# Reviewing a minibinder against a Nitrosotenuis RelE/ParE toxin

A surface that mixes hydrophobic side chains, exposed backbone and charged groups poses a difficult chemical problem: a binder has to cover the greasy parts while compensating any polar groups it strips of water. The site on this type II toxin-antitoxin system RelE/ParE family toxin from Nitrosotenuis was such a surface, spanning a strand edge and the neighbouring helices.

Target sequence: METKVMGSPKFMKFYDSIPKASDLYREIDDALTFLKENYMRGQRIEHKKWPQCYVQAFDVNNLRRLELREGRRLIYTIYTKSDVIQCNVLEVFDNHKEYDKRFGY

Starting minibinder, 91 residues: SRERLEELASRFTPEEVIEIVKKAINQTEETKPKVERLAYALASLDFEAIKKTYIKELGGENVPFNILDLTEAERELMAEFRKVMEEEMKQ

Structure prediction before any mutation:
Amino acid sequence: METKVMGSPKFMKFYDSIPKASDLYREIDDALTFLKENYMRGQRIEHKKWPQCYVQAFDVNNLRRLELREGRRLIYTIYTKSDVIQCNVLEVFDNHKEYDKRFGY
Amino acid sequence: SRERLEELASRFTPEEVIEIVKKAINQTEETKPKVERLAYALASLDFEAIKKTYIKELGGENVPFNILDLTEAERELMAEFRKVMEEEMKQ
């Protein structure tokens, strides 16, 4: 079974903006590789905690977060169709404060 | 800008642009014909067809992009494409 790592337009805008020689780029690139190897590594986010923007904009039926350095969080969703697992990275929060604000912690 | 997108696309043949778009956007059985129409529209720089296909038919802000399989030049083209489409969606 193959895993494809995809990005939403919001994530791609963020990723495209990162200087390729930066530690941040390496951290994100490592996270993408990590998800390709094990898409279940992130923590599941309970449906009752989902912000309305994800329900409306992304038409997702699951959300997961991958915790990175210094409170950074990568949000993704998983689709399985045919013999392919699609790991769609939706956005990255730079710190826990922005994440907590969005998710209502 | 449209001008920058045209410049970047002109660095490729039309056939190369078509293959870049097919590679860069995740295709399902449902979206495959739509992604192909977008690919031909971009290769011909038909901006009305590009807007209609990307925004109306593919959904715009939910389009999944392949991250790991593009060269630097291909990523640059697709990044500008996304930038231009973001501008169009504001209108």

Every structure and every effect on binding described here came from computation, not measurement. In the starting model, a binder loop lay along the target's first strand, while binder helix 5 faced the target's K13, D16 and K20. Each design made one mutation in the current lead and was compared with it.

## The loop at the strand edge

The first design carried F65->I in the binder's loop. F65 had packed against the target's P9 and M12, and its backbone had hydrogen-bonded to that of target G7. The mutation was predicted to be very harmful. No reliable bound arrangement emerged, so there were no new contacts to inspect. Hydrophobicity alone was apparently insufficient, and a shorter, beta-branched side chain may have fitted poorly where the flat ring had been.

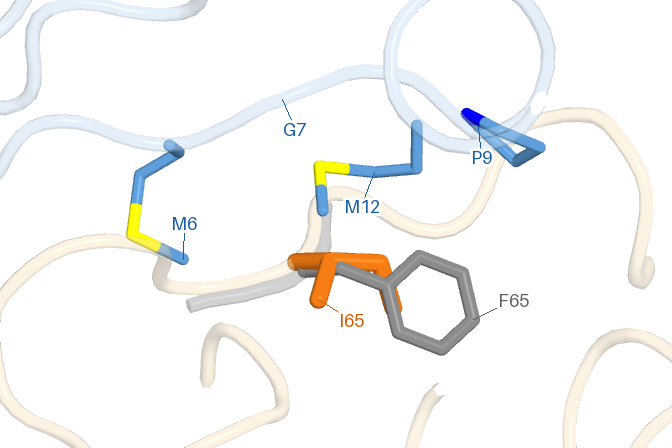
Binder mutation F65->I, with the old side chain in gray, the new one in orange, and target residues M6, G7, P9 and M12 in blue. Each close-up shows one of several predicted models, with close polar atoms joined by dashes; the description keeps to bonds found in a majority of the models.

F65->K replaced the same ring, beside target P9 and M12, with a flexible, charged chain. This too was predicted to do severe harm, and the binder could not be placed with confidence. Both replacements could in principle make the backbone hydrogen bond, which suggested that the ring's packing helped hold the loop in position. F65 stayed.

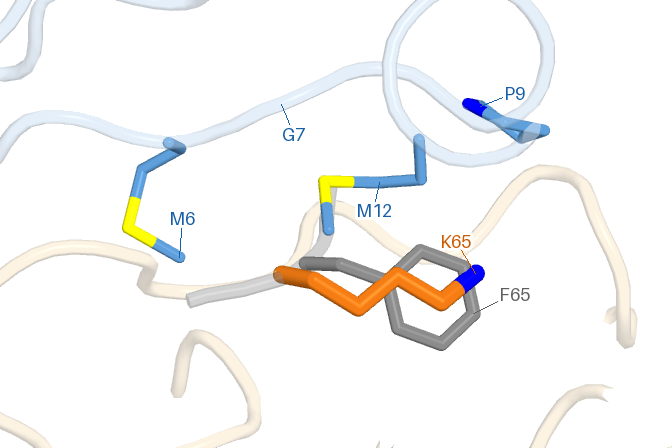
Binder mutation F65->K beside target M6, G7, P9 and M12.

## Helix 5 opposite target K20

E72->D shortened a helix 5 residue that had rested against target K20 and formed a salt bridge with it. The change was predicted to be harmless but brought no gain, and it was not kept. D72 made no lasting target contact, and binder R75 lost its packing on target Y15 and its salt bridge to D16. These interactions therefore seemed to contribute little, as is common for ion pairs exposed to water.

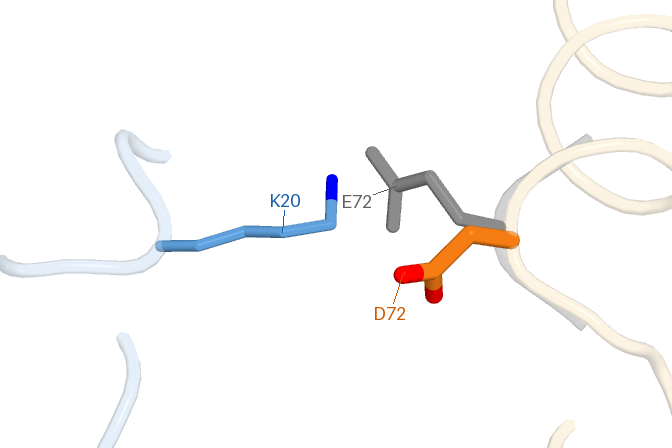
Binder mutation E72->D with target K20.

## The loop near target A57 and F58

In the loop, E61->P put a rigid proline in place of a glutamate that had only grazed target P9 and F58. The prediction was neutral, leaving the current lead unchanged. P61 still brushed P9, and the position appeared to need neither a negative charge nor much backbone freedom.

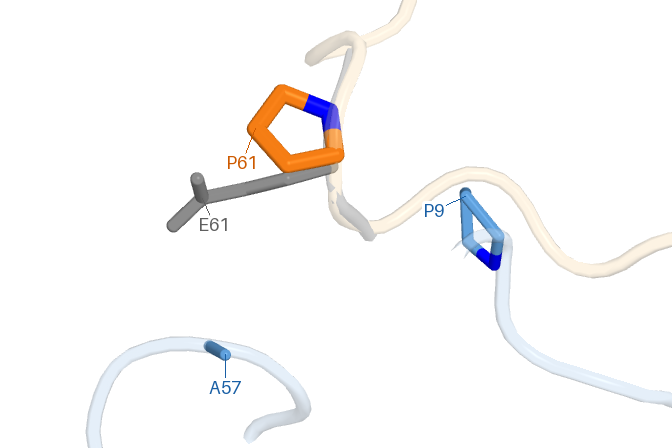
Binder mutation E61->P near target P9 and A57.

Next door, N62->Q lengthened an amide side chain that had hydrogen-bonded to the backbone of target A57. This was predicted to be helpful, and the design became the current lead. Q62 lay against target A57 and F58 in place of making that bond, while binder P64 gained packing on target M6. The extra methylene probably let the side chain cover more surface, although a small adjustment of the loop may also have contributed.

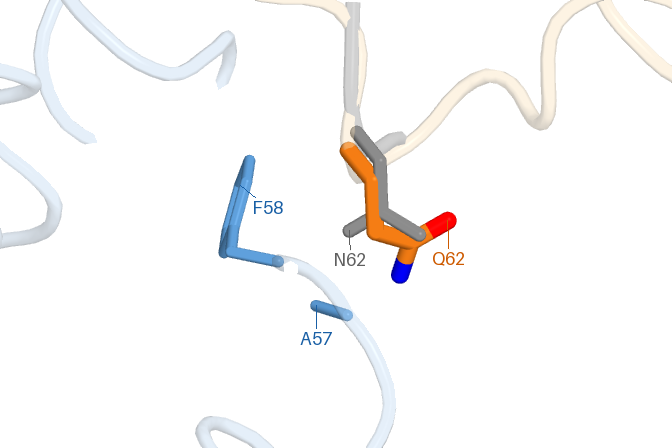
Binder mutation N62->Q with target A57 and F58.

## The surface around target M12, Y15 and D16

With Q62 in place, A79->M introduced a long hydrophobic side chain in helix 5, where alanine had made only glancing contact with target D16. The predicted effect was strongly harmful. The complex had no dependable pose. Alanine's light contact may have reflected a narrow gap between the helices, with too little room for methionine.

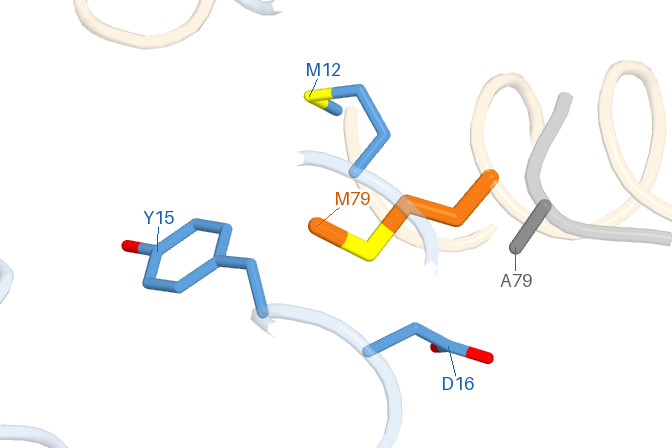
Binder mutation A79->M facing target M12, Y15 and D16.

One turn away, R75->I removed an arginine that had packed on target Y15, paired with D16 and hydrogen-bonded to Y25. It was predicted to be harmful and was dropped. I75 merely skimmed target K20, presumably lacking both the reach and the polar tip to engage arginine's partners.

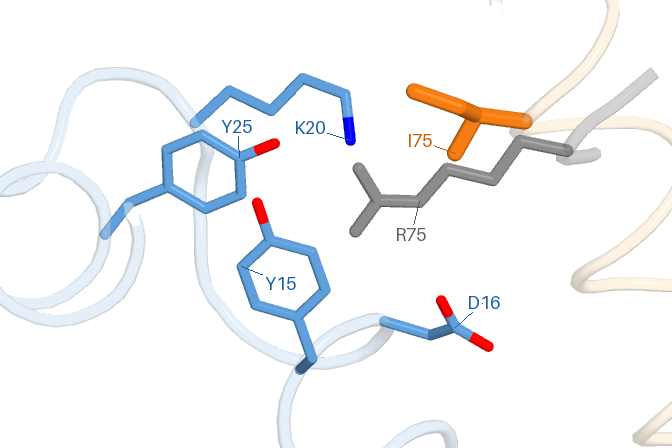
Binder mutation R75->I among target Y15, D16, K20 and Y25.

The loop met this surface through I67, which had nestled among target V5, M6, G7, F11, M12, Y15 and L32 and shared a backbone hydrogen bond with V5. The design carrying I67->Q was predicted to suffer great harm. No trustworthy pose remained. The likely cause was the cost of burying an amide in a largely nonpolar pocket, together with the loss of isoleucine's close fit.

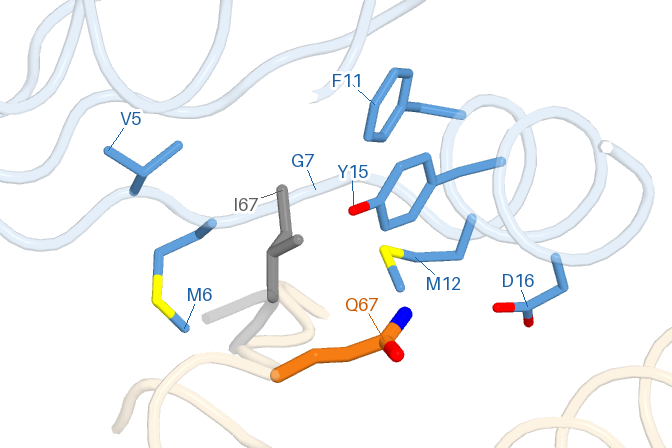
Binder mutation I67->Q, with the variant laid onto the earlier design's pose, among target V5, M6, G7, F11, M12, Y15 and D16.

Back in helix 5, A79->N placed a modest polar group where alanine had just reached target D16. The mutation was predicted to be harmful, though less so than methionine. N79 both packed against D16 and hydrogen-bonded to it. A new hydrogen bond was thus no guarantee of improvement, perhaps because accommodating the larger side chain cost more than the bond returned.

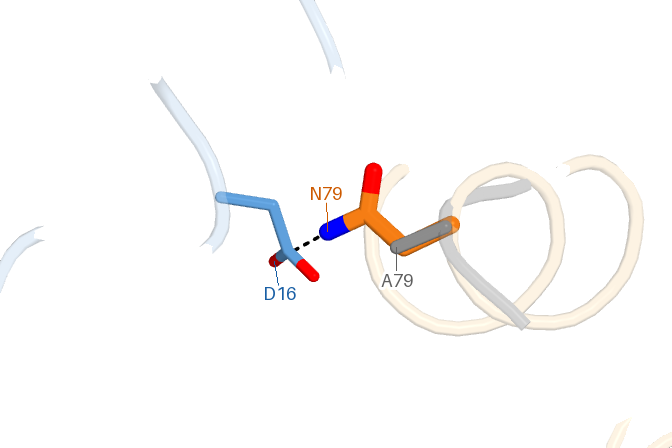
Binder mutation A79->N beside target D16.

A79->F put an aromatic ring at the same point of light contact with target D16. Severe harm was predicted, and no convincing complex formed in the model. All three replacements were consistent with a size limit, with the two bulky hydrophobic residues faring worst beside the target's carboxylate. The current lead kept A79.

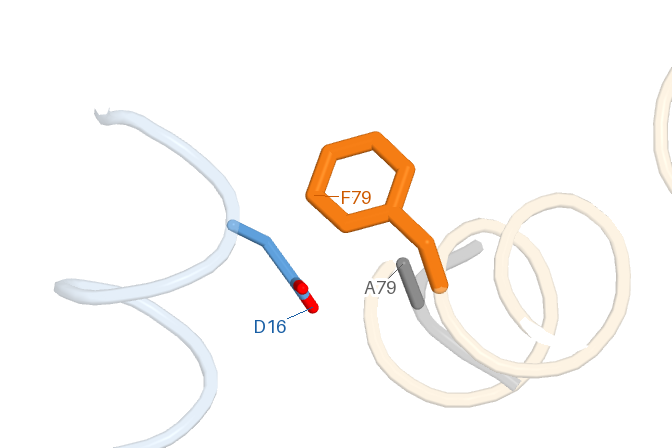
Binder mutation A79->F beside target D16.

## The loop beside target P9 and M6

E61->K reversed the charge of a loop residue whose only contact in the current lead was a faint one with target P9. The reversal was predicted to be harmful and was set aside. K61 lightly touched target P9 and F58, so the contacts did not explain the result. Since proline had been tolerated here, loss of the acid alone was an unlikely cause.

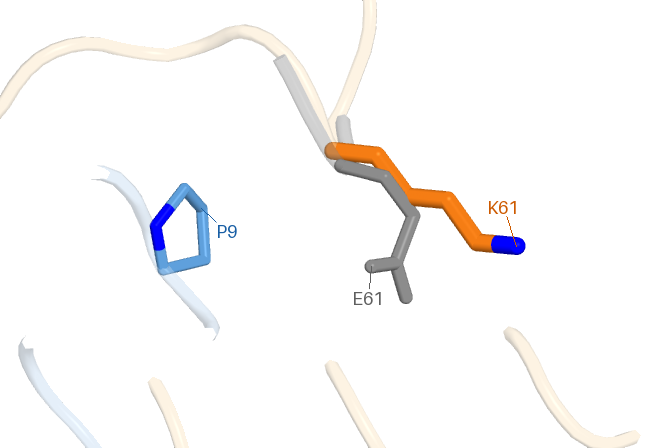
Binder mutation E61->K near target P9.

P64->E exchanged a loop proline, which had rested on target M6, for a flexible acid. It came out as harmless in the prediction, with no advantage, and was not adopted. E64 kept the M6 contact and added packing and hydrogen bonds with target Y79 and N88, while binder L68 reached target K36. However, binder Q62 left target A57, and binder R75 lost its Y15 packing and D16 salt bridge. Those losses, or the cost of desolvating glutamate, may have cancelled the gains.

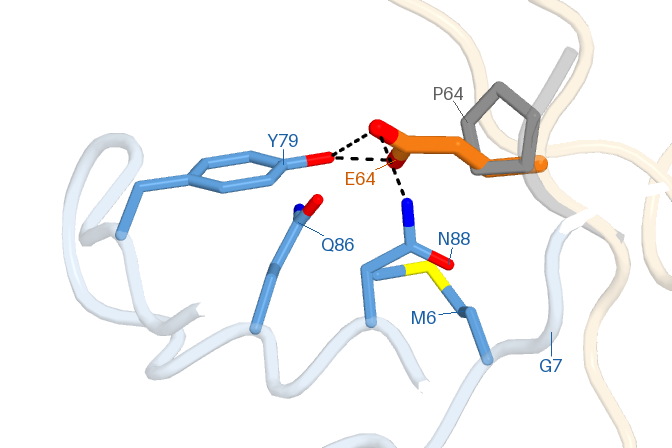
Binder mutation P64->E with target M6, G7, Y79, Q86 and N88.

## The charged face of helix 5

R75->W substituted a large ring system for the arginine that had linked target Y15, D16 and Y25. The model predicted a harmful effect, so arginine stayed. W75 packed on target M12 and Y15 and hydrogen-bonded to D16, and binder L68 gained contact with target K36. Like isoleucine, tryptophan gave up the positive charge and the Y25 hydrogen bond, which suggested that added packing could not replace arginine's polar tip.

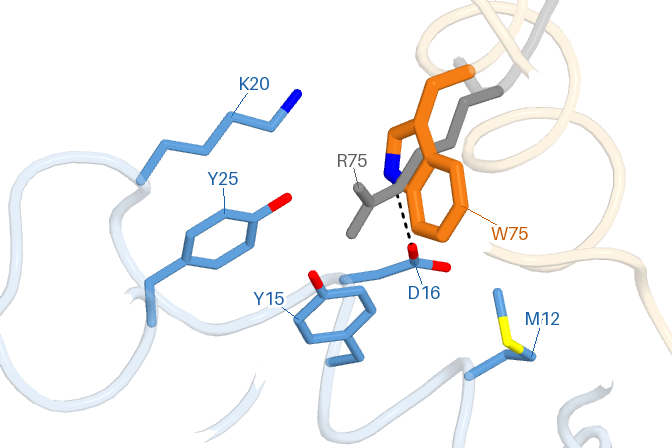
Binder mutation R75->W among target M12, Y15, D16, K20 and Y25.

Farther along, E86->R flipped the charge of a binder residue that had packed and formed a salt bridge with target K13. The swap was predicted to be harmless, without displacing the current lead. R86 still lay against K13 but paired with target D16, and that change of partner may have accounted for the tolerance. Other changes were mixed: binder L68 and R75 gained interactions, Q62, F65 and I67 each lost some packing, and binder D69 approached the like-charged target E2.

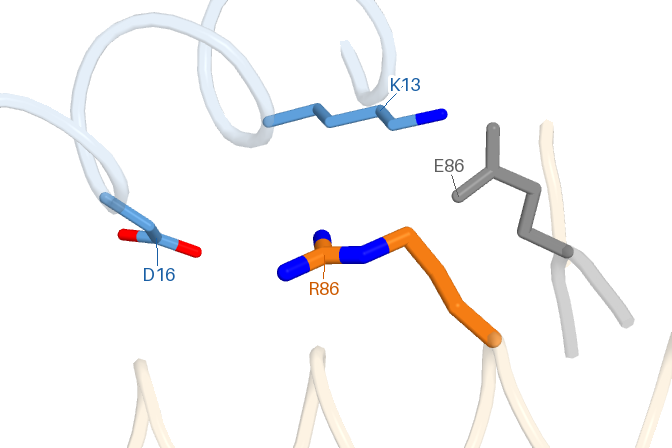
Binder mutation E86->R with target K13 and D16.

## The loop and helix on either side of target P9

P64->L gave the loop a branched hydrophobic side chain in place of the proline that had contacted target M6. This mutation was predicted to be very helpful, and it joined Q62 in the current lead. L64 packed against target S8, F58 and N88. Leucine probably filled a patch beyond proline's reach, without the charge that glutamate had brought to this position.

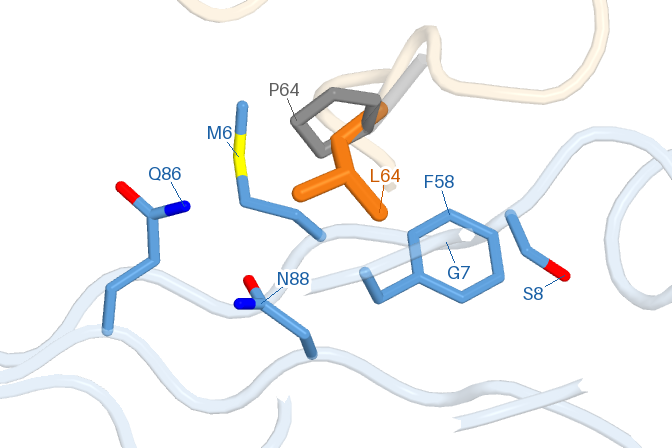
Binder mutation P64->L with target M6, S8, F58 and N88.

On that background, R82->Y replaced a helix 5 arginine that had leaned on target M12 and formed a salt bridge with D16. The predicted harm was large, and R82 was retained. Y82 packed only on target K13, while binder D69 and K90 came near the like charges of target E2 and K13, respectively. Arginine seemed to suit the site by offering an aliphatic stem to methionine and a charged tip to aspartate, though this design could not separate the two roles.

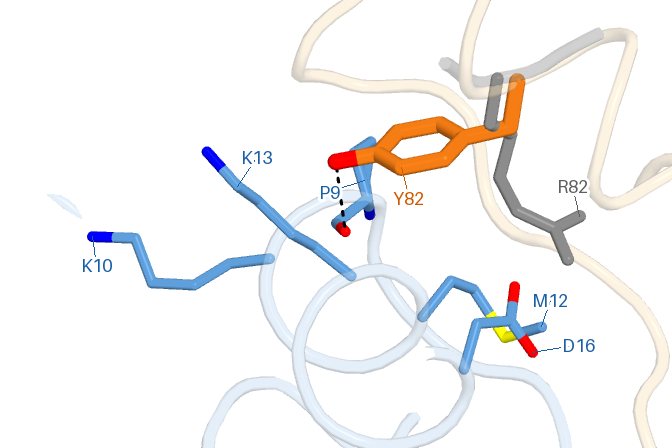
Binder mutation R82->Y near target P9, K10, M12, K13 and D16.

L64->Y enlarged the loop residue seated against target S8, F58 and N88. Relative to leucine, tyrosine was predicted to be harmful. Y64 kept S8 and N88 but traded F58 for target L90. Binder Q62 lost its packing on target A57, binder R75 lost its hydrogen bond to target Y25, and binder D69 neared target E2. The longer, rigid side chain may have nudged the binder out of register.

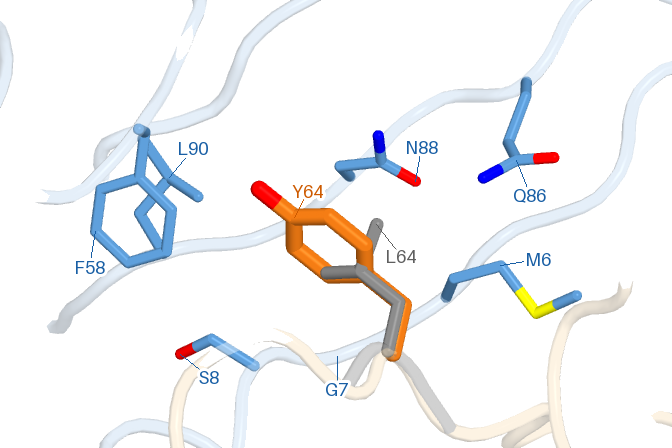
Binder mutation L64->Y with target S8, F58, N88 and L90.

## The whole interface

The best design combined N62->Q and P64->L. It was predicted to be far better than the starting binder, and its interface was modelled with confidence.

Final sequence: SRERLEELASRFTPEEVIEIVKKAINQTEETKPKVERLAYALASLDFEAIKKTYIKELGGEQVLFNILDLTEAERELMAEFRKVMEEEMKQ

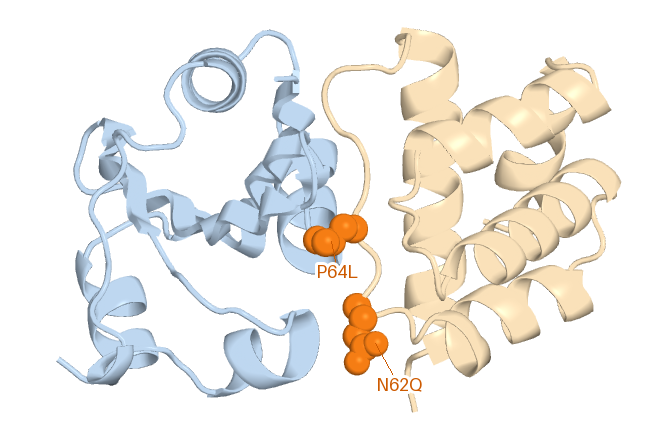
The final complex, with the target in pale blue, the binder in pale orange, and the changed side chains Q62 and L64 as orange spheres.

The predictions favored a binder loop that paired its backbone with target V5 and G7 and presented well-fitted hydrophobic side chains: isoleucine at 67 in the nonpolar pocket, phenylalanine at 65 against target M12, and leucine at 64 beside target F58. Glutamine was preferred to asparagine at 62. On helix 5, they favored a small residue at 79, flanked by arginines at 75, toward target Y15 and Y25, and at 82, toward target M12 and D16.

Binder positions 72 and 86 tolerated the changes tried, and 61 accepted proline but not lysine. The predictions argued against a polar residue at 67, loss of the ring at 65, tyrosine in place of leucine at 64, added bulk at 79, and hydrophobic or aromatic replacements for either arginine.